User: The target is an archaeal YjbQ family protein.

Target sequence: MRHYLKKGELITQKSDKFYDITDEIKTFVVESEIREGHILIQPLHTTLGVYLNENEKFLLDDFTNYLSMQVPREGNYGHDNIEKRLDCPKDEPKNGSSHLKSAFYSNPSLSLVLSNGELCIGQWQRIFIAEFDGPCPRKHKGKRQYLTSIIGE

Starting minibinder: GRRRYRMSKRDRKALIAAYKAQNTVRNLLQEQEDKGISDDDPFTRFLKRILRFLRRQIERIIDKYRRAR

Here is the predicted structure of the unmutated complex.
Amino acid sequence: MRHYLKKGELITQKSDKFYDITDEIKTFVVESEIREGHILIQPLHTTLGVYLNENEKFLLDDFTNYLSMQVPREGNYGHDNIEKRLDCPKDEPKNGSSHLKSAFYSNPSLSLVLSNGELCIGQWQRIFIAEFDGPCPRKHKGKRQYLTSIIGE
Amino acid sequence: GRRRYRMSKRDRKALIAAYKAQNTVRNLLQEQEDKGISDDDPFTRFLKRILRFLRRQIERIIDKYRRAR
Repeated sequence: MRHYLKKGELITQKSDKFYDITDEIKTFVVESEIREGHILIQPLHTTLGVYLNENEKFLLDDFTNYLSMQVPREGNYGHDNIEKRLDCPKDEPKNGSSHLKSAFYSNPSLSLVLSNGELCIGQWQRIFIAEFDGPCPRKHKGKRQYLTSIIGE
Repeated sequence: GRRRYRMSKRDRKALIAAYKAQNTVRNLLQEQEDKGISDDDPFTRFLKRILRFLRRQIERIIDKYRRAR
């Protein structure tokens, strides 16, 4: 039984954007030399999600339009009252909507099957990281991060 | 037995390189789309040809290791 662990990184340009990481994940599968097992993909940010869906531009627009209708950025969110939050920096982003989008309209992780040295996904299935609070910070190591864990033989 | 085909180091490196190239080409295609550049644009069409070539090479390598099922 082998375990392969890789940290992926993304520089994100805006909120409500989907990043197809499928080929990167396939690279990790090959690097792992694991042929039979399970793969877990886990974002490491509260405002970052993961999806398995079709990579088609009109569908992705439908997702962003739907999200903006359900959780408008200009809505009134208690989390955005940074002046009332204990120990909150003045430059803390107003991202209450981003937390809600991530929590209720995305997945915190994906579990997938690995067989015959291949990622078992259907013809139209692609793996996305979704950014809900972009762009990512400009600080050192401000890139968005996610783990890929592969266990098997 | 159960461990019939270990991918050769050469094939593993080629496959990794091909997936990385696909990722790069897909990102470039996304940038063209984000700029509103037409699908008829010569560079967009070139990138799509590269993607088809990479897909064929990937399948050729993978197929070598699928066979004895």

All structures and binding effects here are computed predictions, not measurements.

What does Y5D+R66Y do to the binder?

Reply: It is predicted to destabilize the complex. Binder R66, on helix 2, forms a salt bridge with target E118, whereas Y66 rests against target N116. In a loop, D5 only grazes target R35. The lost charge pair may be the cost.

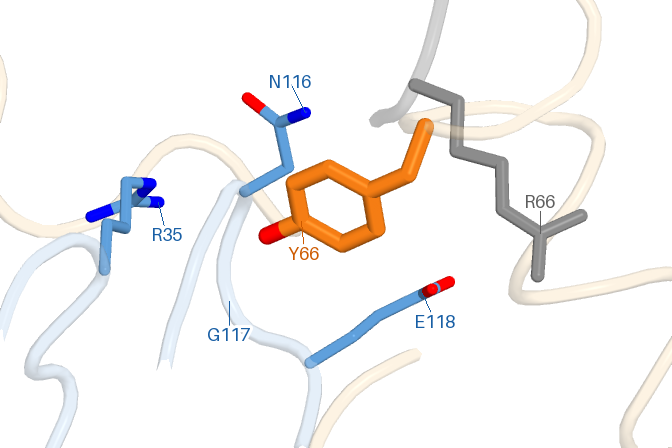
R66Y, with the old side chain gray, the new one orange, and target R35, N116, G117 and E118 blue. Here and below, any dashes link polar atoms that lie close in one sampled model; the text counts only contacts that most of the models share.

User: What about Y5G+R6Y+I16M+R26Y?

Reply: Computed binding goes down sharply. The tyrosines remove two salt bridges, from loop residue R6 to target E33 and from R26 on helix 1 to target D23. M16 keeps the isoleucine's contacts with target T27, V30 and E31, so the missing arginines are likelier culprits.

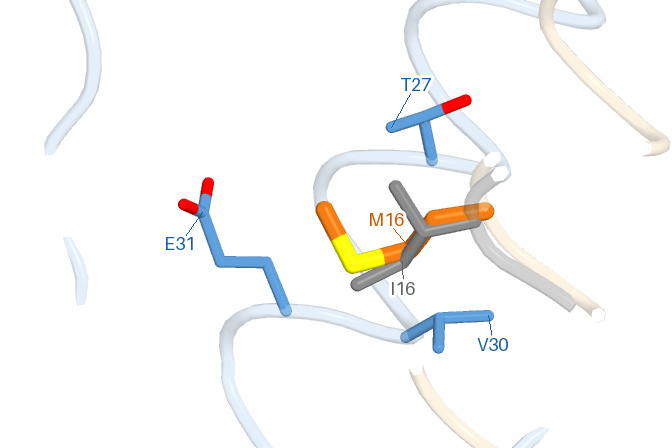
I16M beside target T27, V30 and E31.

User: And I16H+R26K+R69Y?

Reply: By the model, this is far less likely to bind. No reliable placement emerges, so the new contacts are unknown. Histidine may be too polar to replace I16, and R69's hydrogen bond to target N116 is also at risk.

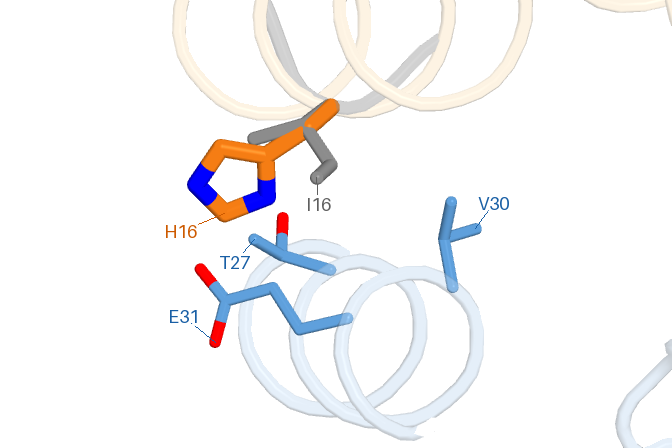
I16H overlaid on the baseline pose, near target T27, V30 and E31.

User: How does R12I+Y19E+R26T fare?

Reply: The modelled interaction gets much weaker, leaving the binder's position uncertain. In the baseline, Y19 lies across target K26, T27 and V30. Glutamate would replace that broad ring with a negative charge beside an already acidic helix, a plausible mismatch.

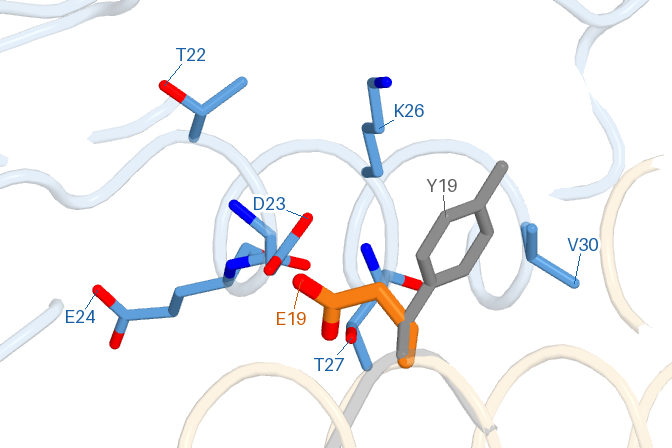
Y19E overlaid on the baseline pose, near target D23, K26, T27 and V30.

User: What happens with R6Q+I16F+R66A?

Reply: It is predicted to bind far more weakly. Salt bridges to target E33 and E118 disappear, as does binder Q22's hydrogen bond to target D23. F16 touches target T27 and E31 but loses V30, so extra bulk need not improve packing.

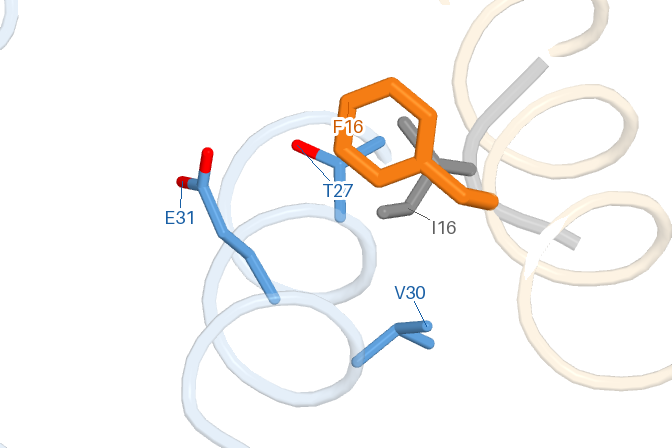
I16F with target T27, V30 and E31.

User: And L15Y+I62Y+R69S?

Reply: This step is predicted to destabilize the complex greatly. Baseline L15 sits against target V30, and I62 against target E118. Tyrosines might crowd those spots, but there is no dependable structure to check.

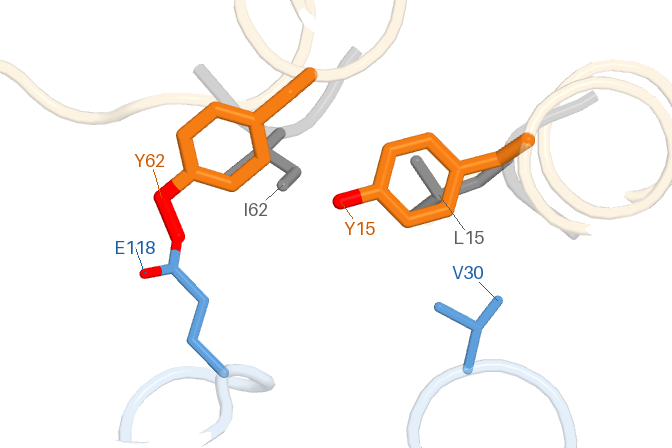
I62Y and L15Y with target V30 and E118.

User: What does R6K+R26Q+E33K+R66H give?

Reply: A large fall in computed binding. The arginines' salt bridges to target E33, D23 and E118 are gone, although H66 hydrogen-bonds to the last. Binder position 33 also loses contact with target K57, perhaps because two lysines repel.

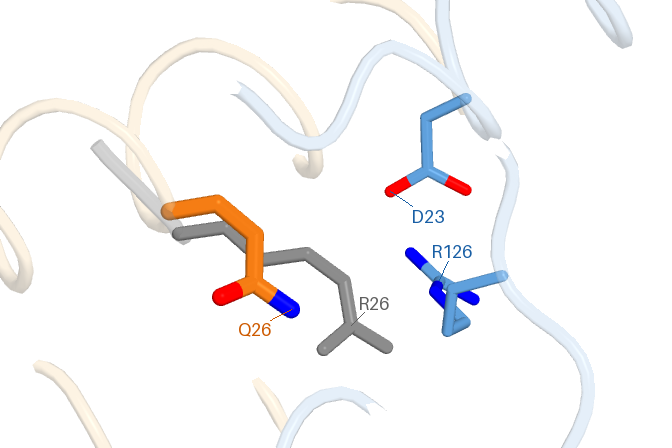
R26Q near target D23 and R126.

User: How about G1S+N23H+Y65D+R69Q?

Reply: It is predicted to bind more tightly and becomes the baseline. On helix 2, Y65's backbone hydrogen bond to target R35 gives way to a salt bridge from D65. That may drive the gain, though it is not isolated. Q69 still leans on target N116 without the hydrogen bond, H23 only skims the surface around target D23, and S1 makes no lasting contact.

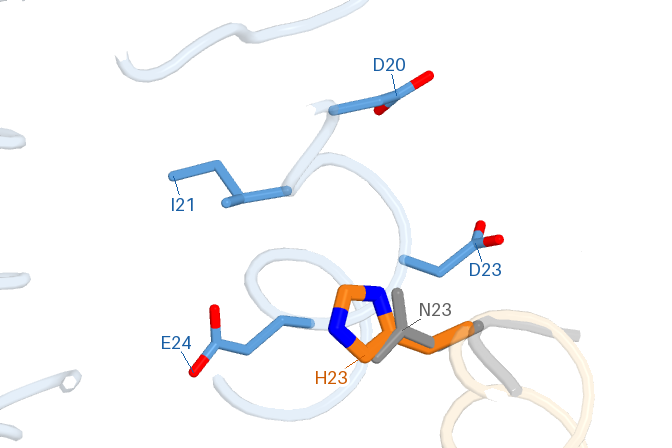
N23H beside target D20, I21, D23 and E24.

User: From there, what does I16T+K20R+E33Y+D65E do?

Reply: The modelled interaction gets weaker. T16 and R20 merely brush the target helix their predecessors sat against, while Y33 still meets target K57. E65 loses the bridge to target R35 despite keeping its charge, suggesting that length matters there.

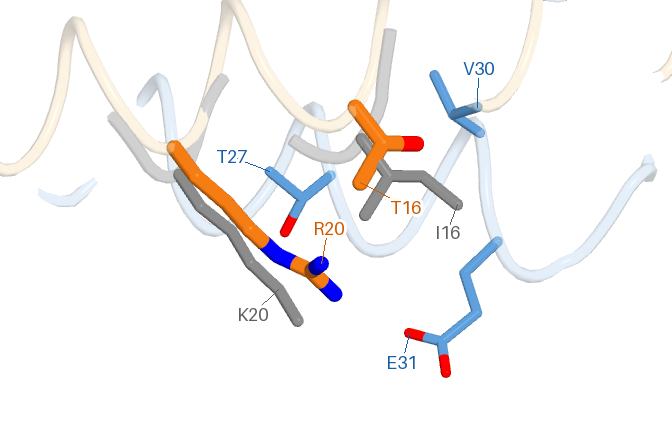
I16T and K20R near target T27, V30 and E31.

User: And I16P+R66K?

Reply: Computed binding drops steeply, and the binder cannot be placed with confidence. Proline lacks the backbone NH needed for helical hydrogen bonding, so it may distort helix 1 where I16 meets target V30 and E31.

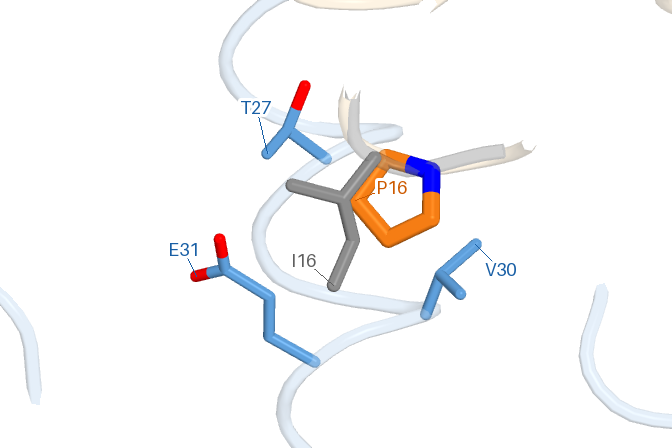
I16P beside target T27, V30 and E31.

User: What comes of Y19R+R26E?

Reply: The model makes binding much less likely and offers no trustworthy arrangement. Binder position 19 loses its aromatic ring, and E26 would probably repel target D23, which R26 attracts.

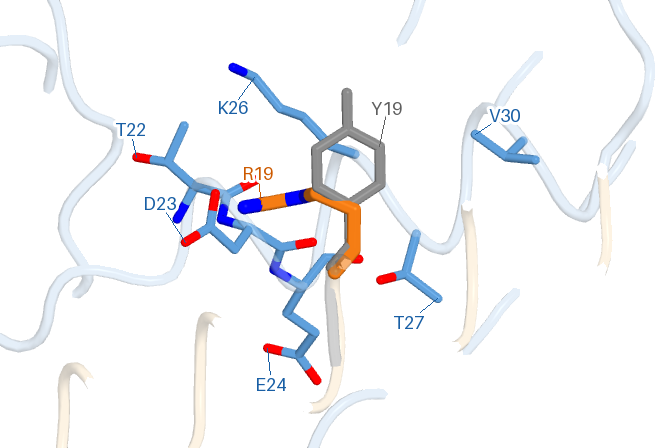
Y19R overlaid on the baseline pose, near target D23, K26, T27 and V30.

User: And Y19Q+K20M+E33K?

Reply: It is predicted to bind much more weakly, with its contacts unresolved. Binder Y19 and K20 both cover target T27, and binder E33 meets target K57, so helix 1 may lose support in several places.

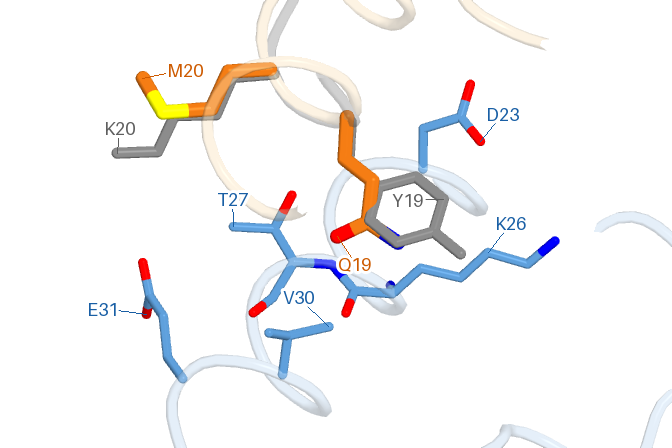
Y19Q and K20M overlaid on the baseline pose, near target K26, T27 and V30.

User: How does I16E+K20V+I62H compare?

Reply: The modelled interaction is far weaker. H62 settles against target E118, but E16 and V20 hardly reach the helix around target T27. Replacing hydrophobic I16 with an acid near target E31 is probably unfavorable.

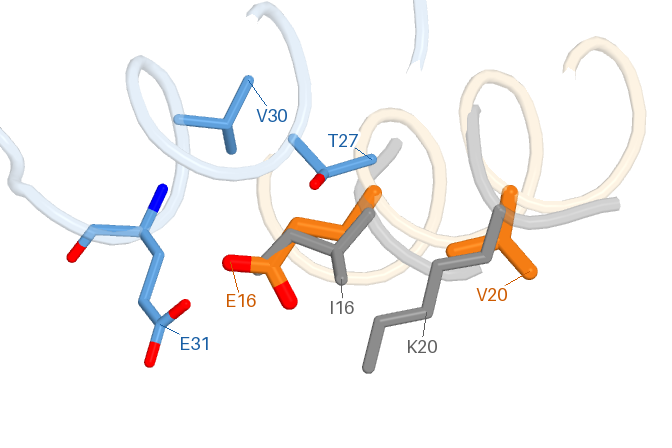
I16E and K20V with target T27, V30 and E31.

User: What about I16L+Y19F+K20L+R26P?

Reply: This is predicted to destabilize the complex severely, and no clear binding mode appears. P26 is the main suspect, since it cannot form a salt bridge with target D23 and could kink helix 1.

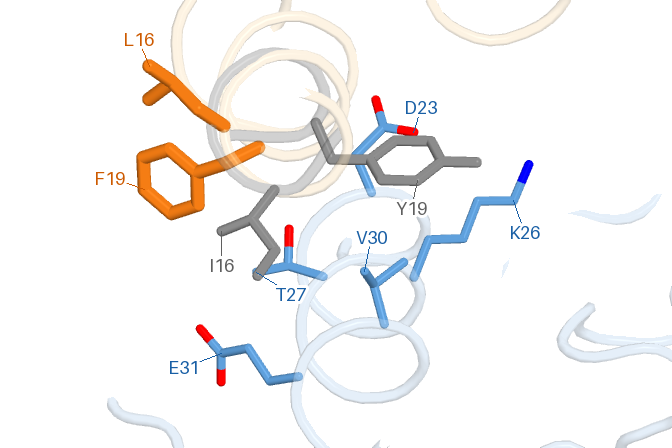
Y19F and I16L overlaid on the baseline pose, near target K26, T27, V30 and E31.

User: And Y19F+D34E+I62T+D65N?

Reply: Computed binding is essentially unchanged, so the baseline stays. F19 covers target K26, T27 and V30 as tyrosine does, suggesting the hydroxyl is dispensable. E34 preserves the salt bridge to target K17. Target R35 loses its bridge but gains hydrogen bonds from binder N65 and Q69, which may compensate.

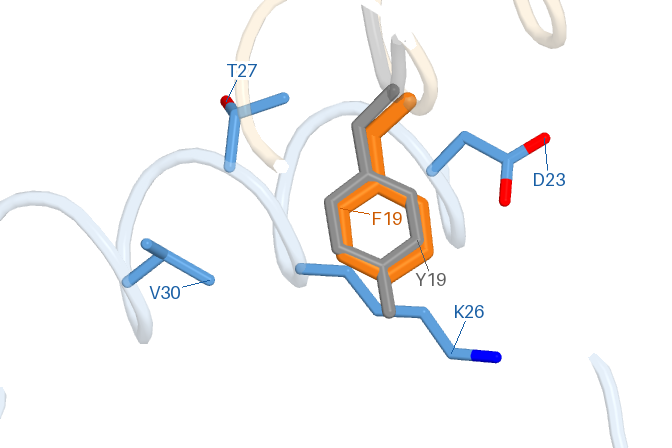
Y19F with target D23, K26, T27 and V30.

User: What does R6K+R12L+D34N+D65E do?

Reply: Binding becomes far less likely, by the model. L12 keeps R12's packing against target V30 and E33 but loses the salt bridge to the latter. N34 and E65 give up bridges to target K17 and R35. Packing alone seems insufficient.

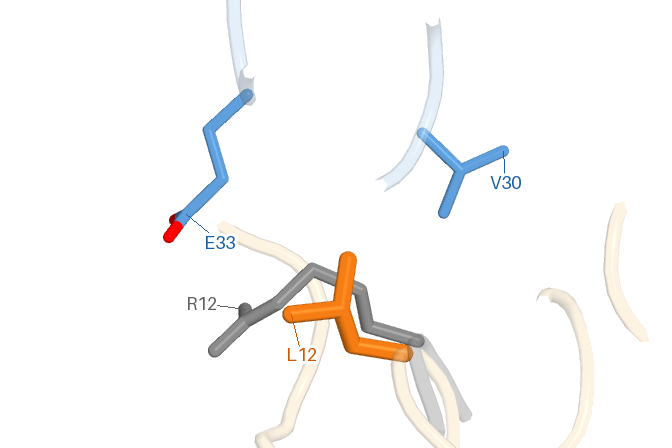
R12L beside target V30 and E33.

User: How about A18L+D40A?

Reply: This step is predicted to stabilize the complex, and both substitutions carry forward. Neither binder position, 18 in helix 1 or 40 in a loop, holds a target contact before or after, so contacts do not explain the gain.

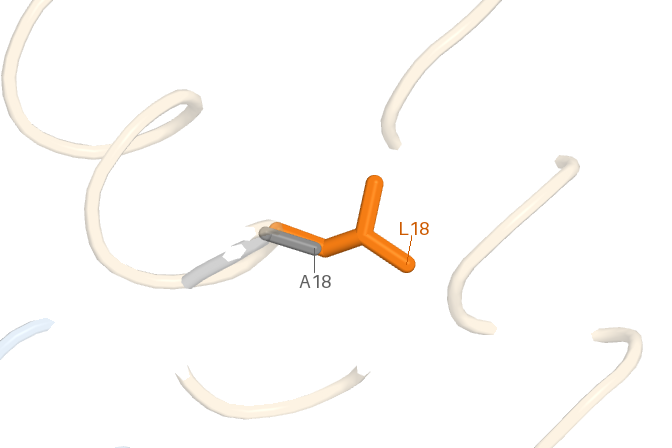
A18L, with no target residue close enough to draw.

User: And N27T+Q30S+I50K?

Reply: The modelled interaction gets stronger, making this the baseline. Q30 scarcely reaches target K17, whereas S30 hydrogen-bonds to it. T27 and K50, like their predecessors, have no stable target partner. Elsewhere, binder D34 and D39 gain salt bridges to target K14 and K57 respectively, and Y19 adds contact with target D23. The binder may seat better overall, but no single substitution can take the credit.

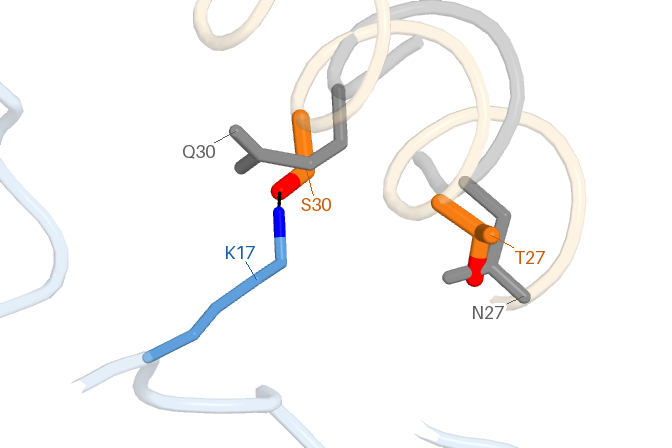
Q30S and N27T with target K17.

User: Which design is best overall?

Reply: The one combining G1S+N23H+Y65D+R69Q, A18L+D40A and N27T+Q30S+I50K, which is predicted to bind far more tightly than the start, with a confidently modelled interface.

Final sequence: SRRRYRMSKRDRKALIALYKAQHTVRTLLSEQEDKGISDADPFTRFLKRKLRFLRRQIERIIDKDRRAQ

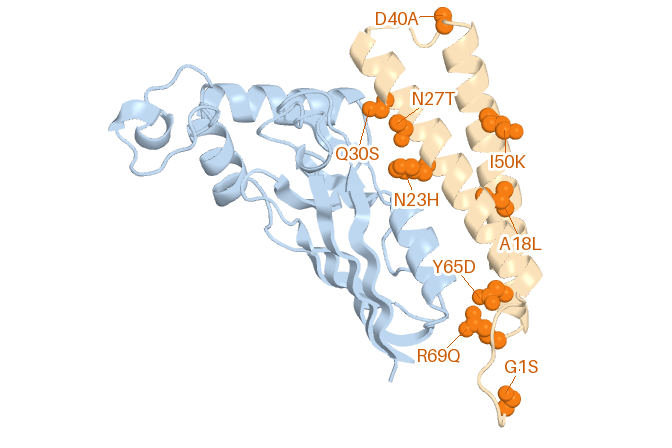
The final complex, with the target pale blue, the binder pale orange and changed side chains as orange spheres.

User: What does this target want from a binder?

Reply: The predictions favor a packed patch surrounded by complementary charges, though grouped substitutions make each preference an inference. On binder helix 1, that means aliphatic L15 and I16 and an aromatic ring at 19, tyrosine or phenylalanine, over the target's T27 and V30 region.

Around it, they favor binder arginines at 6 and 12 for target E33, at 26 for target D23 and at 66 for target E118. Binder acids at 34 and 39 suit target K14, K17 and K57, and serine at 30 suits target K17. At binder 65, aspartate or asparagine engages target R35, while glutamate does not.

They disfavor proline in helix 1, polar or charged replacements at 16 and 19, and removing several salt bridges at once.